The target is a probable nicotinate-nucleotide adenylyltransferase from Planctomycetaceae.

Target sequence: MPGDEKNVMKLGIYGGTFDPVHLGHLILAESVCEQLSLDEVWFVPAFQNPHKMGRATTPPKARMEMLRFAISGNPRFRLCDLEIKRKGHSYTFETLQAIQELHLDAEKYLLIGADSLTDFPNWREPETILSLAKLVAVNRGRSPAVIPEYLEPSQVCLLEMPAIDISATEIRNRCEAGQSIRYLTPRSVELYISANQLYKPSPEESETT

Starting minibinder sequence: MDEEEIKELFRDVYKAFKKSEGASPQDKEALNAFFDLFEKYGGSDFGNDVIDAFMILFLEEAVERAEKEQQ

In silico complex, binder last:
């Protein structure tokens, strides 16, 4: 055996809007962390909300605070604010480069939904992403995905988890409708939403964009 | 955790909770008082659970304040 057997840090990188973070996100992160023996999972909230049409989006500050409440009790989960601080478009390759500079010797695992595999070649600089991280394609309530031909087996892990169909959109819709979100988010996130009146019903809004 | 560590945990958490009294759930100083405790006690599942419970209590009080302001 080589005498240099210090474990290389295995770092999961989980990007998303997290509007709000919910148990589907947490269960996915925990499952991947366990299955791949990751040391940490970094939750990386996007700066821009892709929902710019027809209704106000939750500010990055609120989404970060909900994440902090959701993950602070887990010593393996970290909040990474690199995309919030960078502002503008949130390109994954730039985030991975910034993390590489912080942790030169970490093995990086990019957590994506299995349905993102078909679109991944259209991301900005996909080859740069593959040079910096291994893709982890996770099936969240769909049939298992097939690894596309453009990927080598060493570039991707295809993982399974229970079929859990929790979405931030449904949570926002339930809040607007005055319906319960109990057990869809951690208790602290639920209370944060209530205390700040997030996702409250509003008068009918005109769609101007 | 031994008994002395448990006593210190509860003292620290109670201080953070008292410092947060009446604060907005977006008040950075109040939130950081709790989040700093996760850094100090992060190697203990019990410590994390205790800190989380007091954060929940803080947030419940913020909900109550918001409801009173609607009257």
């Amino acid at each position: 055996m080589p005498g240099d057997e210090k474990n290389v840090m295995k770092l999961g990188i989980y990007g998303g809007t997290f509007d709000p973070v919910h148990l589907g996100h947490l269960i996915l992160a925990e499952s991947v962390c366990e299955q791949l023996s990751l040391d940490e999972v970094w939750f990386v909230p996007a700066f821009q909300n892709p929902h710019k049409m027809g209704r106000a989006t939750t500010p990055p500050k609120a989404r970060m605070e909900m994440l902090r409440f959701a993950i602070s009790g887990n010593p393996r989960f970290r909040l990474c604010d690199l995309e919030i601080k960078r502002k503008g478009h949130s390109y994954t390759f730039e985030t991975l480069q910034a993390i590489q500079e912080l942790h030169l010797d970490a093995e990086k695992y990019l957590l994506i939904g299995a349905d993102s595999l078909t679109d991944f070649p259209n991301w900005r600089e996909p080859e740069t992403i593959l040079s910096l991280a291994k893709l982890v394609a996770v099936n969240r309530g769909r049939s298992p995905a097939v690894i596309p031909e453009y990927l080598e087996p060493s570039q991707v892990c295809l993982l399974e988890m229970p079929a859990i169909d929790i979405s931030a959109t449904e949570i926002r819709n339930r809040c607007e409708a005055g319906q319960s979100i109990r057990y869809l988010t951690p208790r602290s996130v639920e209370l944060y939403i209530s205390a700040n009146q997030l996702y409250k019903p509003s008068p009918e809004e005109s769609e101007t964009t | 955790m031994d008994e002395e560590e448990i006593k210190e945990l509860f003292r620290d958490v109670y201080k953070a909770f008292k410092k947060s009294e009446g604060a907005s759930p977006q008040d950075k100083e109040a939130l950081n008082a709790f989040f700093d405790l996760f850094e100090k006690y992060g190697g203990s599942d019990f410590g994390n659970d205790v800190i989380d419970a007091f954060m929940i209590l803080f947030l419940e009080e913020a909900v109550e304040r918001a409801e009173k302001e609607q009257q």

All structures and outcomes described here were predicted by computation, and none was measured in the laboratory.

The first variant was Phe35Trp/Met55Leu/Leu59Thr. Phe35, in binder helix 2, lay against target Arg68 and Phe69. From helix 3, Met55 and Leu59 met the same Phe69, and Leu59 also reached target Ser188 and Leu191. Computed binding went down sharply, and no reliable complex could be modelled. Reshaping so much of the nonpolar surface around target Phe69 probably spoiled the fit, although no single mutation could be blamed.

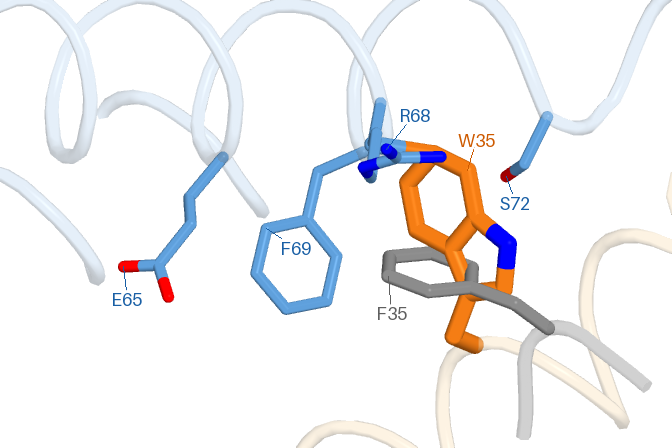
Phe35Trp near target Glu65, Arg68, Phe69 and Ser72, with the old side chain gray, the new one orange and target residues blue. Only one of the repeated predictions is pictured each time, with dashes for its possible hydrogen bonds; a bond that most other predictions lack is treated as absent in the text.

Gln26Glu/Phe35Leu/Glu69Arg changed the same phenylalanine, a loop glutamine that hydrogen-bonded to target Asn196, and a helix 3 glutamate with no lasting target contact. This variant scored far below the parent. Its placement on the target was uncertain, and the effects of the charge changes could not be separated from the loss of the ring.

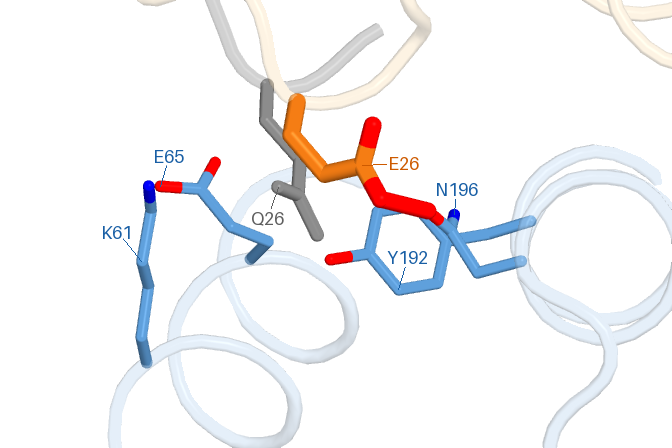
Gln26Glu with target Lys61, Glu65, Tyr192 and Asn196.

Gly42Ile altered a binder loop residue that only grazed target Pro75. Predicted affinity decreased greatly, and no dependable binding geometry emerged. Glycine permits backbone angles that a β-branched residue resists, so isoleucine may have distorted the loop, or it may simply have lacked room.

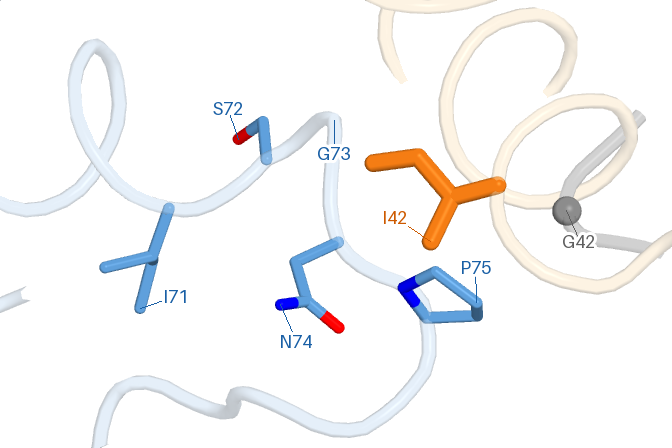
Gly42Ile laid onto the parent's pose, beside target residues Ile71 to Pro75.

Phe35Val replaced the helix 2 ring that rested on target Arg68 and Phe69. The variant was expected to be a weaker binder than the parent. Valine still touched Arg68 but no longer reached Phe69, suggesting that nonpolar character was insufficient without the size to span both target residues.

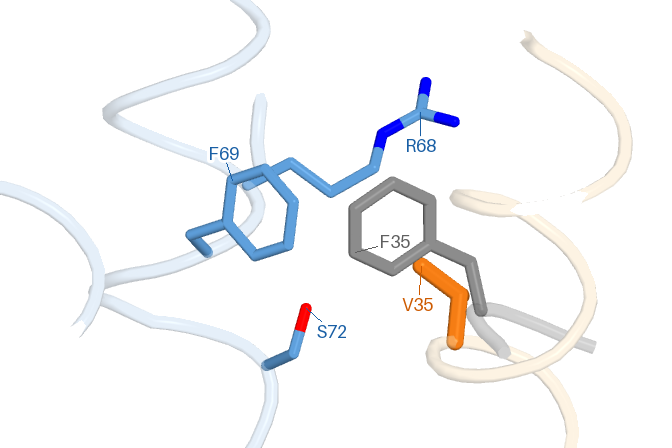
Phe35Val with target Arg68, Phe69 and Ser72.

In helix 3, Glu60Trp exchanged a residue that formed a salt bridge with target Arg187 and leaned on target Leu191. Computed binding went down. Tryptophan kept the Leu191 contact, and binder Ile56 gained one with target Ser188, but this packing apparently did not repay the loss of the charge pair.

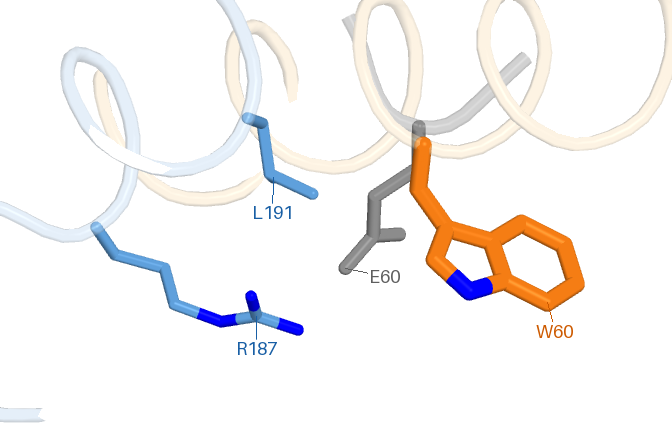
Glu60Trp beside target Arg187 and Leu191.

Phe38Tyr added a hydroxyl to the helix 2 ring lying over target Ser72 and Gly73. Predicted affinity was essentially unchanged, and the parent was retained. Tyrosine covered the same stretch of target loop, and its hydroxyl seemed to find no partner.

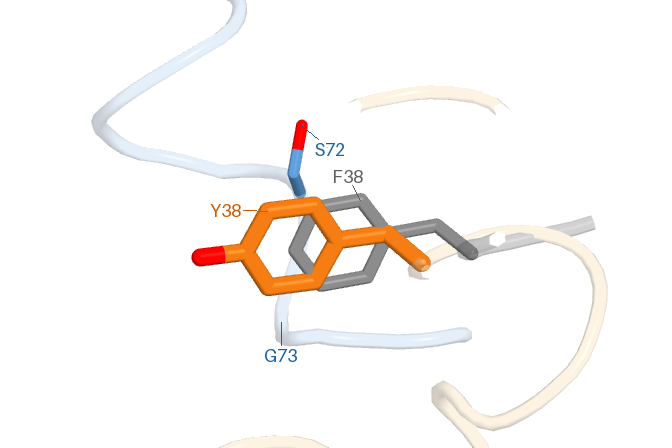
Phe38Tyr with target Ser72 and Gly73.

Asn32Glu placed an acid in helix 2, where asparagine had only brushed target Arg68. The variant scored about level with the parent and was not kept. Glutamate did form a salt bridge with Arg68, but the attraction may have been offset by the cost of drawing both charges away from water.

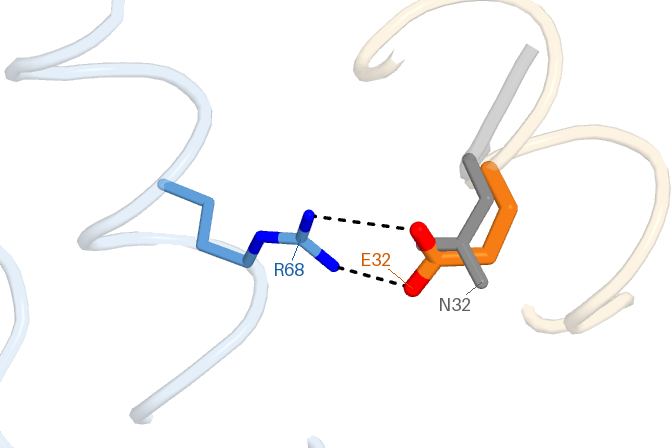
Asn32Glu beside target Arg68.

Ile56Asp introduced an acid at a helix 3 position in contact with target Arg187 and Leu191. This mutation was expected to reduce affinity. Aspartate stayed against both residues without forming a salt bridge to the arginine, so it probably left an unpaired charge where a nonpolar side chain had fitted.

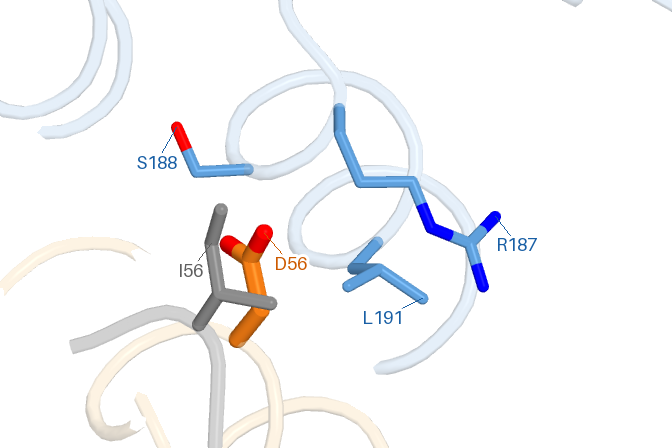
Ile56Asp with target Arg187, Ser188 and Leu191.

Phe35Leu, now on its own, put an aliphatic side chain in place of the ring against target Arg68 and Phe69. Predicted affinity decreased. Leucine made only glancing contact with target Arg68 and Ser72, although binder Val63 picked up target Leu191. Like valine, leucine missed target Phe69, which again pointed to the reach and flat shape of phenylalanine.

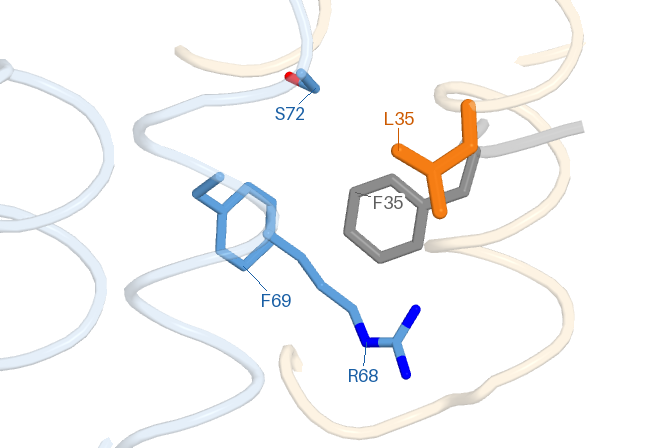
Phe35Leu near target Arg68, Phe69 and Ser72.

Gln26His changed the loop residue that touched and hydrogen-bonded to target Asn196. Computed binding held steady, so glutamine stayed. Histidine preserved those interactions and added a hydrogen bond to target Tyr192, while binder Val63 gained contact with target Leu191. The contacts did not explain why these additions brought no benefit.

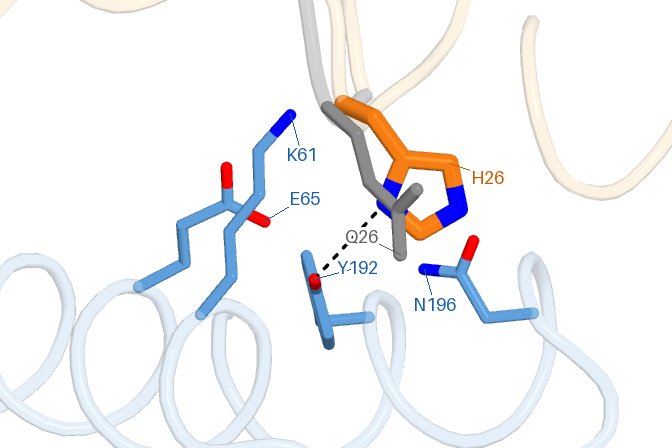
Gln26His with target Lys61, Glu65, Tyr192 and Asn196.

Phe35Glu substituted a carboxylate for the ring that met target Arg68 and Phe69. The variant was expected to be a much weaker binder, and it could not be placed on the target with confidence. Despite the nearby arginine, this site seemed to require nonpolar packing, and a charge was tolerated even less than valine or leucine.

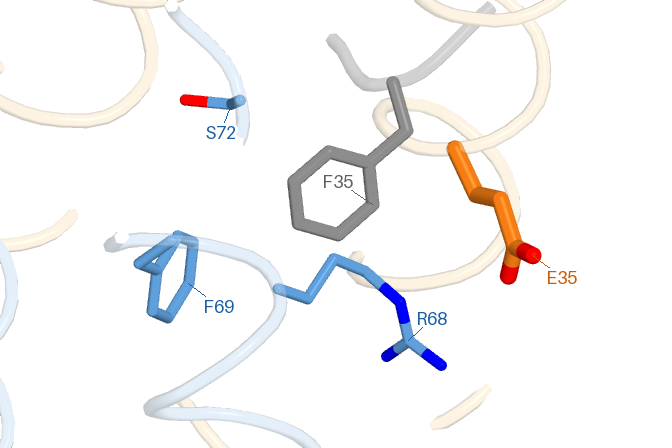
Phe35Glu with target Arg68, Phe69 and Ser72.

Leu59Met altered the helix 3 residue nestled among target Phe69, Ser188 and Leu191. It scored below the parent. Methionine kept Phe69 and Leu191 but traded Ser188 for target Tyr192, and binder Leu31 lost contact with target Glu65. The compact, branched leucine probably fitted this space better than a longer, flexible chain.

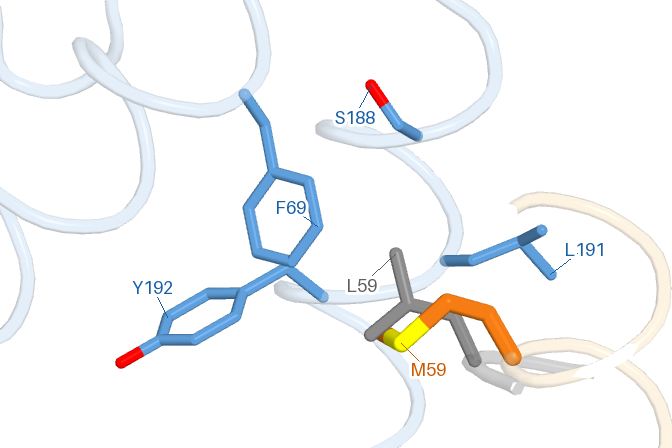
Leu59Met among target Phe69, Ser188, Leu191 and Tyr192.

Glu39Gln neutralized a helix 2 residue with no persistent target contact. Predicted affinity stayed about the same, and the starting design remained the parent. Glutamine did not engage the target either, so the charge here appeared to matter little.

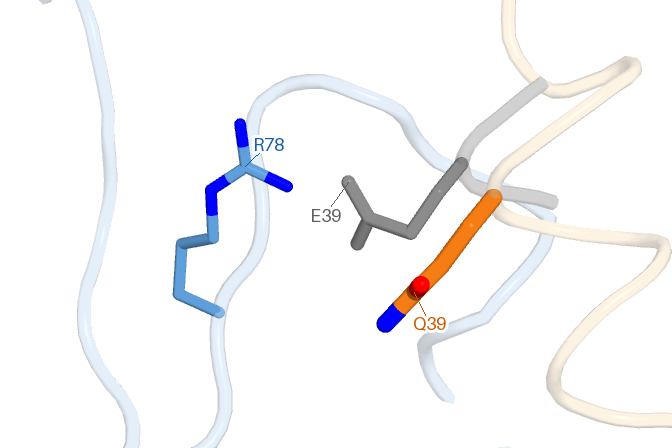
Glu39Gln with target Arg78.

Ala66Val enlarged a residue near the end of helix 3 that scarcely reached target Ala195. Computed binding went up, and the variant became the new parent. Valine settled against target Ala195 and Gln197. Its extra methyl groups probably filled a gap and extended the packed face of the helix.

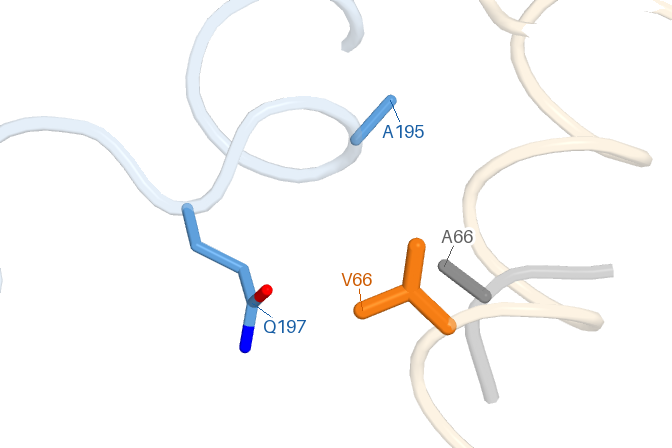
Ala66Val beside target Ala195 and Gln197.

On this background, Leu31Gln introduced a polar side chain in helix 2, where leucine had touched target Glu65 and Phe69. The mutation was expected to enhance affinity and was carried forward with Ala66Val. Glutamine lay against Glu65 and hydrogen-bonded to it, suggesting that a flexible amide suited this acidic neighbour better than a hydrocarbon. The gain came despite losing the Phe69 contact, the packing of binder Pro25 and Ile56 against target Ala195 and Leu191, respectively, and a hydrogen bond that the parent's Asn32 had made to target Arg68.

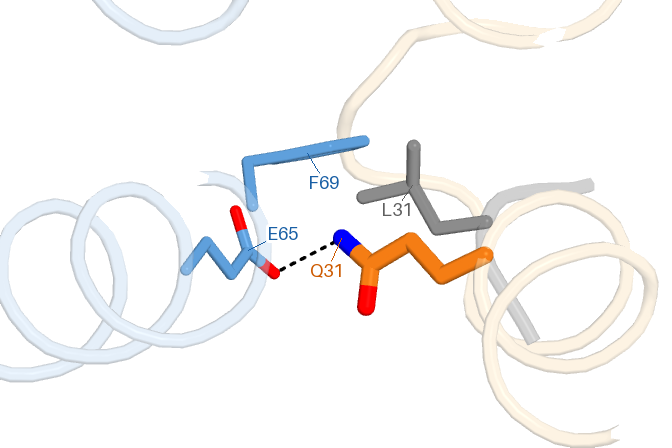
Leu31Gln with target Glu65 and Phe69.

Met55Ile changed a helix 3 residue that bordered target Phe69. Computed binding hardly moved, and methionine was retained. Isoleucine kept that contact, while binder Asn32 regained its hydrogen bond to target Arg68 and binder Ile56 returned to target Leu191. Either nonpolar side chain seemed adequate here.

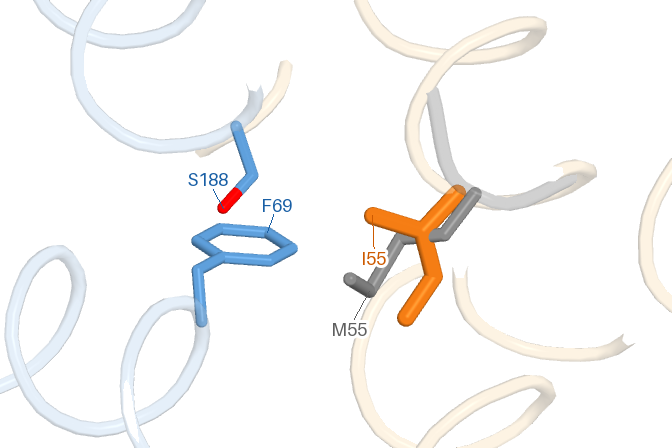
Met55Ile near target Phe69 and Ser188.

Gln31His replaced the recently introduced glutamine that touched and hydrogen-bonded to target Glu65. Predicted affinity decreased steeply. Histidine kept the hydrogen bond but shifted its packing to target Phe69, and binder Pro25 and Gln26 lost their hold on target Tyr192. Renewed contacts from binder Pro25, Asn32 and Ile56 to target Ala195, Arg68 and Leu191, respectively, did not compensate. A hydrogen bond to Glu65 was evidently not enough, and the rigid ring may have changed how the neighbouring binder loop sat.

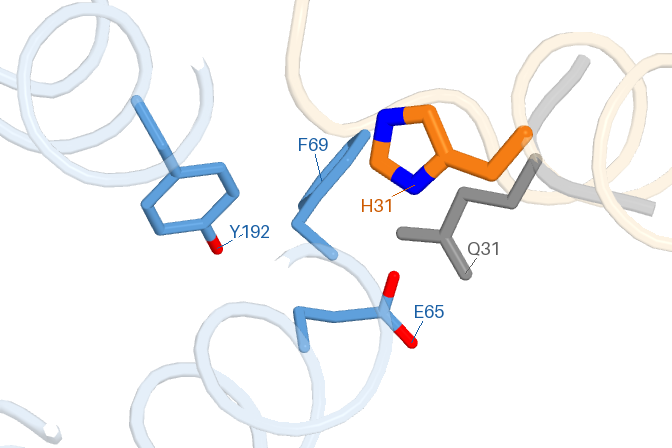
Gln31His with target Glu65, Phe69 and Tyr192.

Pro25Ala/Lys28Glu/Phe38His combined a loop mutation with two in helix 2. In the parent, Pro25 rested on target Tyr192, Lys28 had no stable target partner, and Phe38 covered target Ser72 and Gly73. The variant scored above the parent, and all three mutations were adopted. His38 kept the packing and added a hydrogen bond to Ser72, whereas Ala25 only skimmed the target and Glu28 sat near the like charge of target Glu65. Binder Asn32 and Ile56 recovered their contacts with target Arg68 and Leu191, while binder Gln26 lost its hydrogen bond to target Tyr192. The new histidine bond was a plausible contributor, but no variant isolated any of these mutations.

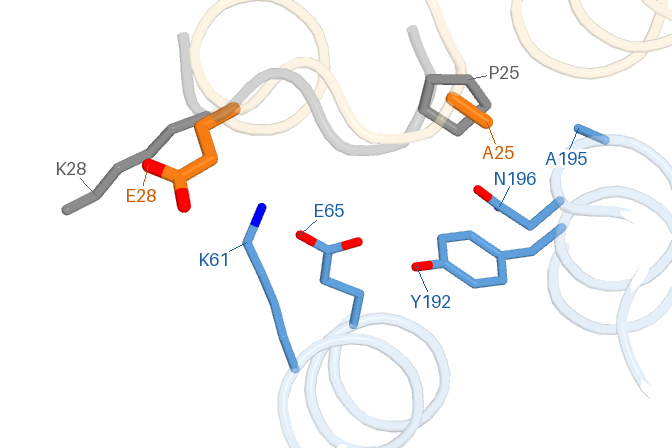
Pro25Ala/Lys28Glu with target Lys61, Glu65, Tyr192, Ala195 and Asn196.

The best design overall was therefore Pro25Ala/Lys28Glu/Leu31Gln/Phe38His/Ala66Val. It was expected to be a much stronger binder than the starting design, and its interface was modelled with confidence.

Final sequence: MDEEEIKELFRDVYKAFKKSEGASAQDEEAQNAFFDLHEKYGGSDFGNDVIDAFMILFLEEAVERVEKEQQ

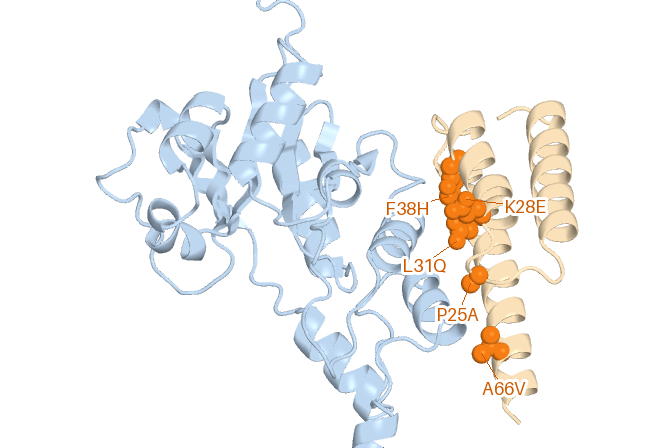
The final complex, with the target pale blue, the binder pale orange and side chains that differ from the start as orange spheres.

Taken together, the predictions favored a binder with a closely fitted nonpolar centre over target Phe69 and Leu191. On the binder, this meant phenylalanine at position 35, leucine at 59, isoleucine at 56, and methionine or isoleucine at 55. Binder Val63 continued this surface toward target Ala195, and valine in place of alanine at 66 extended it to target Gln197.

Around that centre, the predictions favored specific polar partners, chiefly binder Gln31 for target Glu65 and binder Glu60 for target Arg187. Binder position 26 accepted glutamine or histidine as a hydrogen-bonding partner for target Asn196. Position 38 laid a ring over target Ser72 and Gly73, with phenylalanine and tyrosine about equal and histidine assessed only in combination. In the final model, binder Asn32, Asn48 and Gln70 also hydrogen-bonded to target Arg68, the Gly73 backbone and Gln197, respectively, although their individual worth was not established.

The changes to avoid in the binder, by these predictions, were a smaller or acidic residue at 35, methionine at 59, an acid at 56, histidine at 31, a bulky branched residue in place of Gly42, and trading the salt bridge at 60 for aromatic bulk.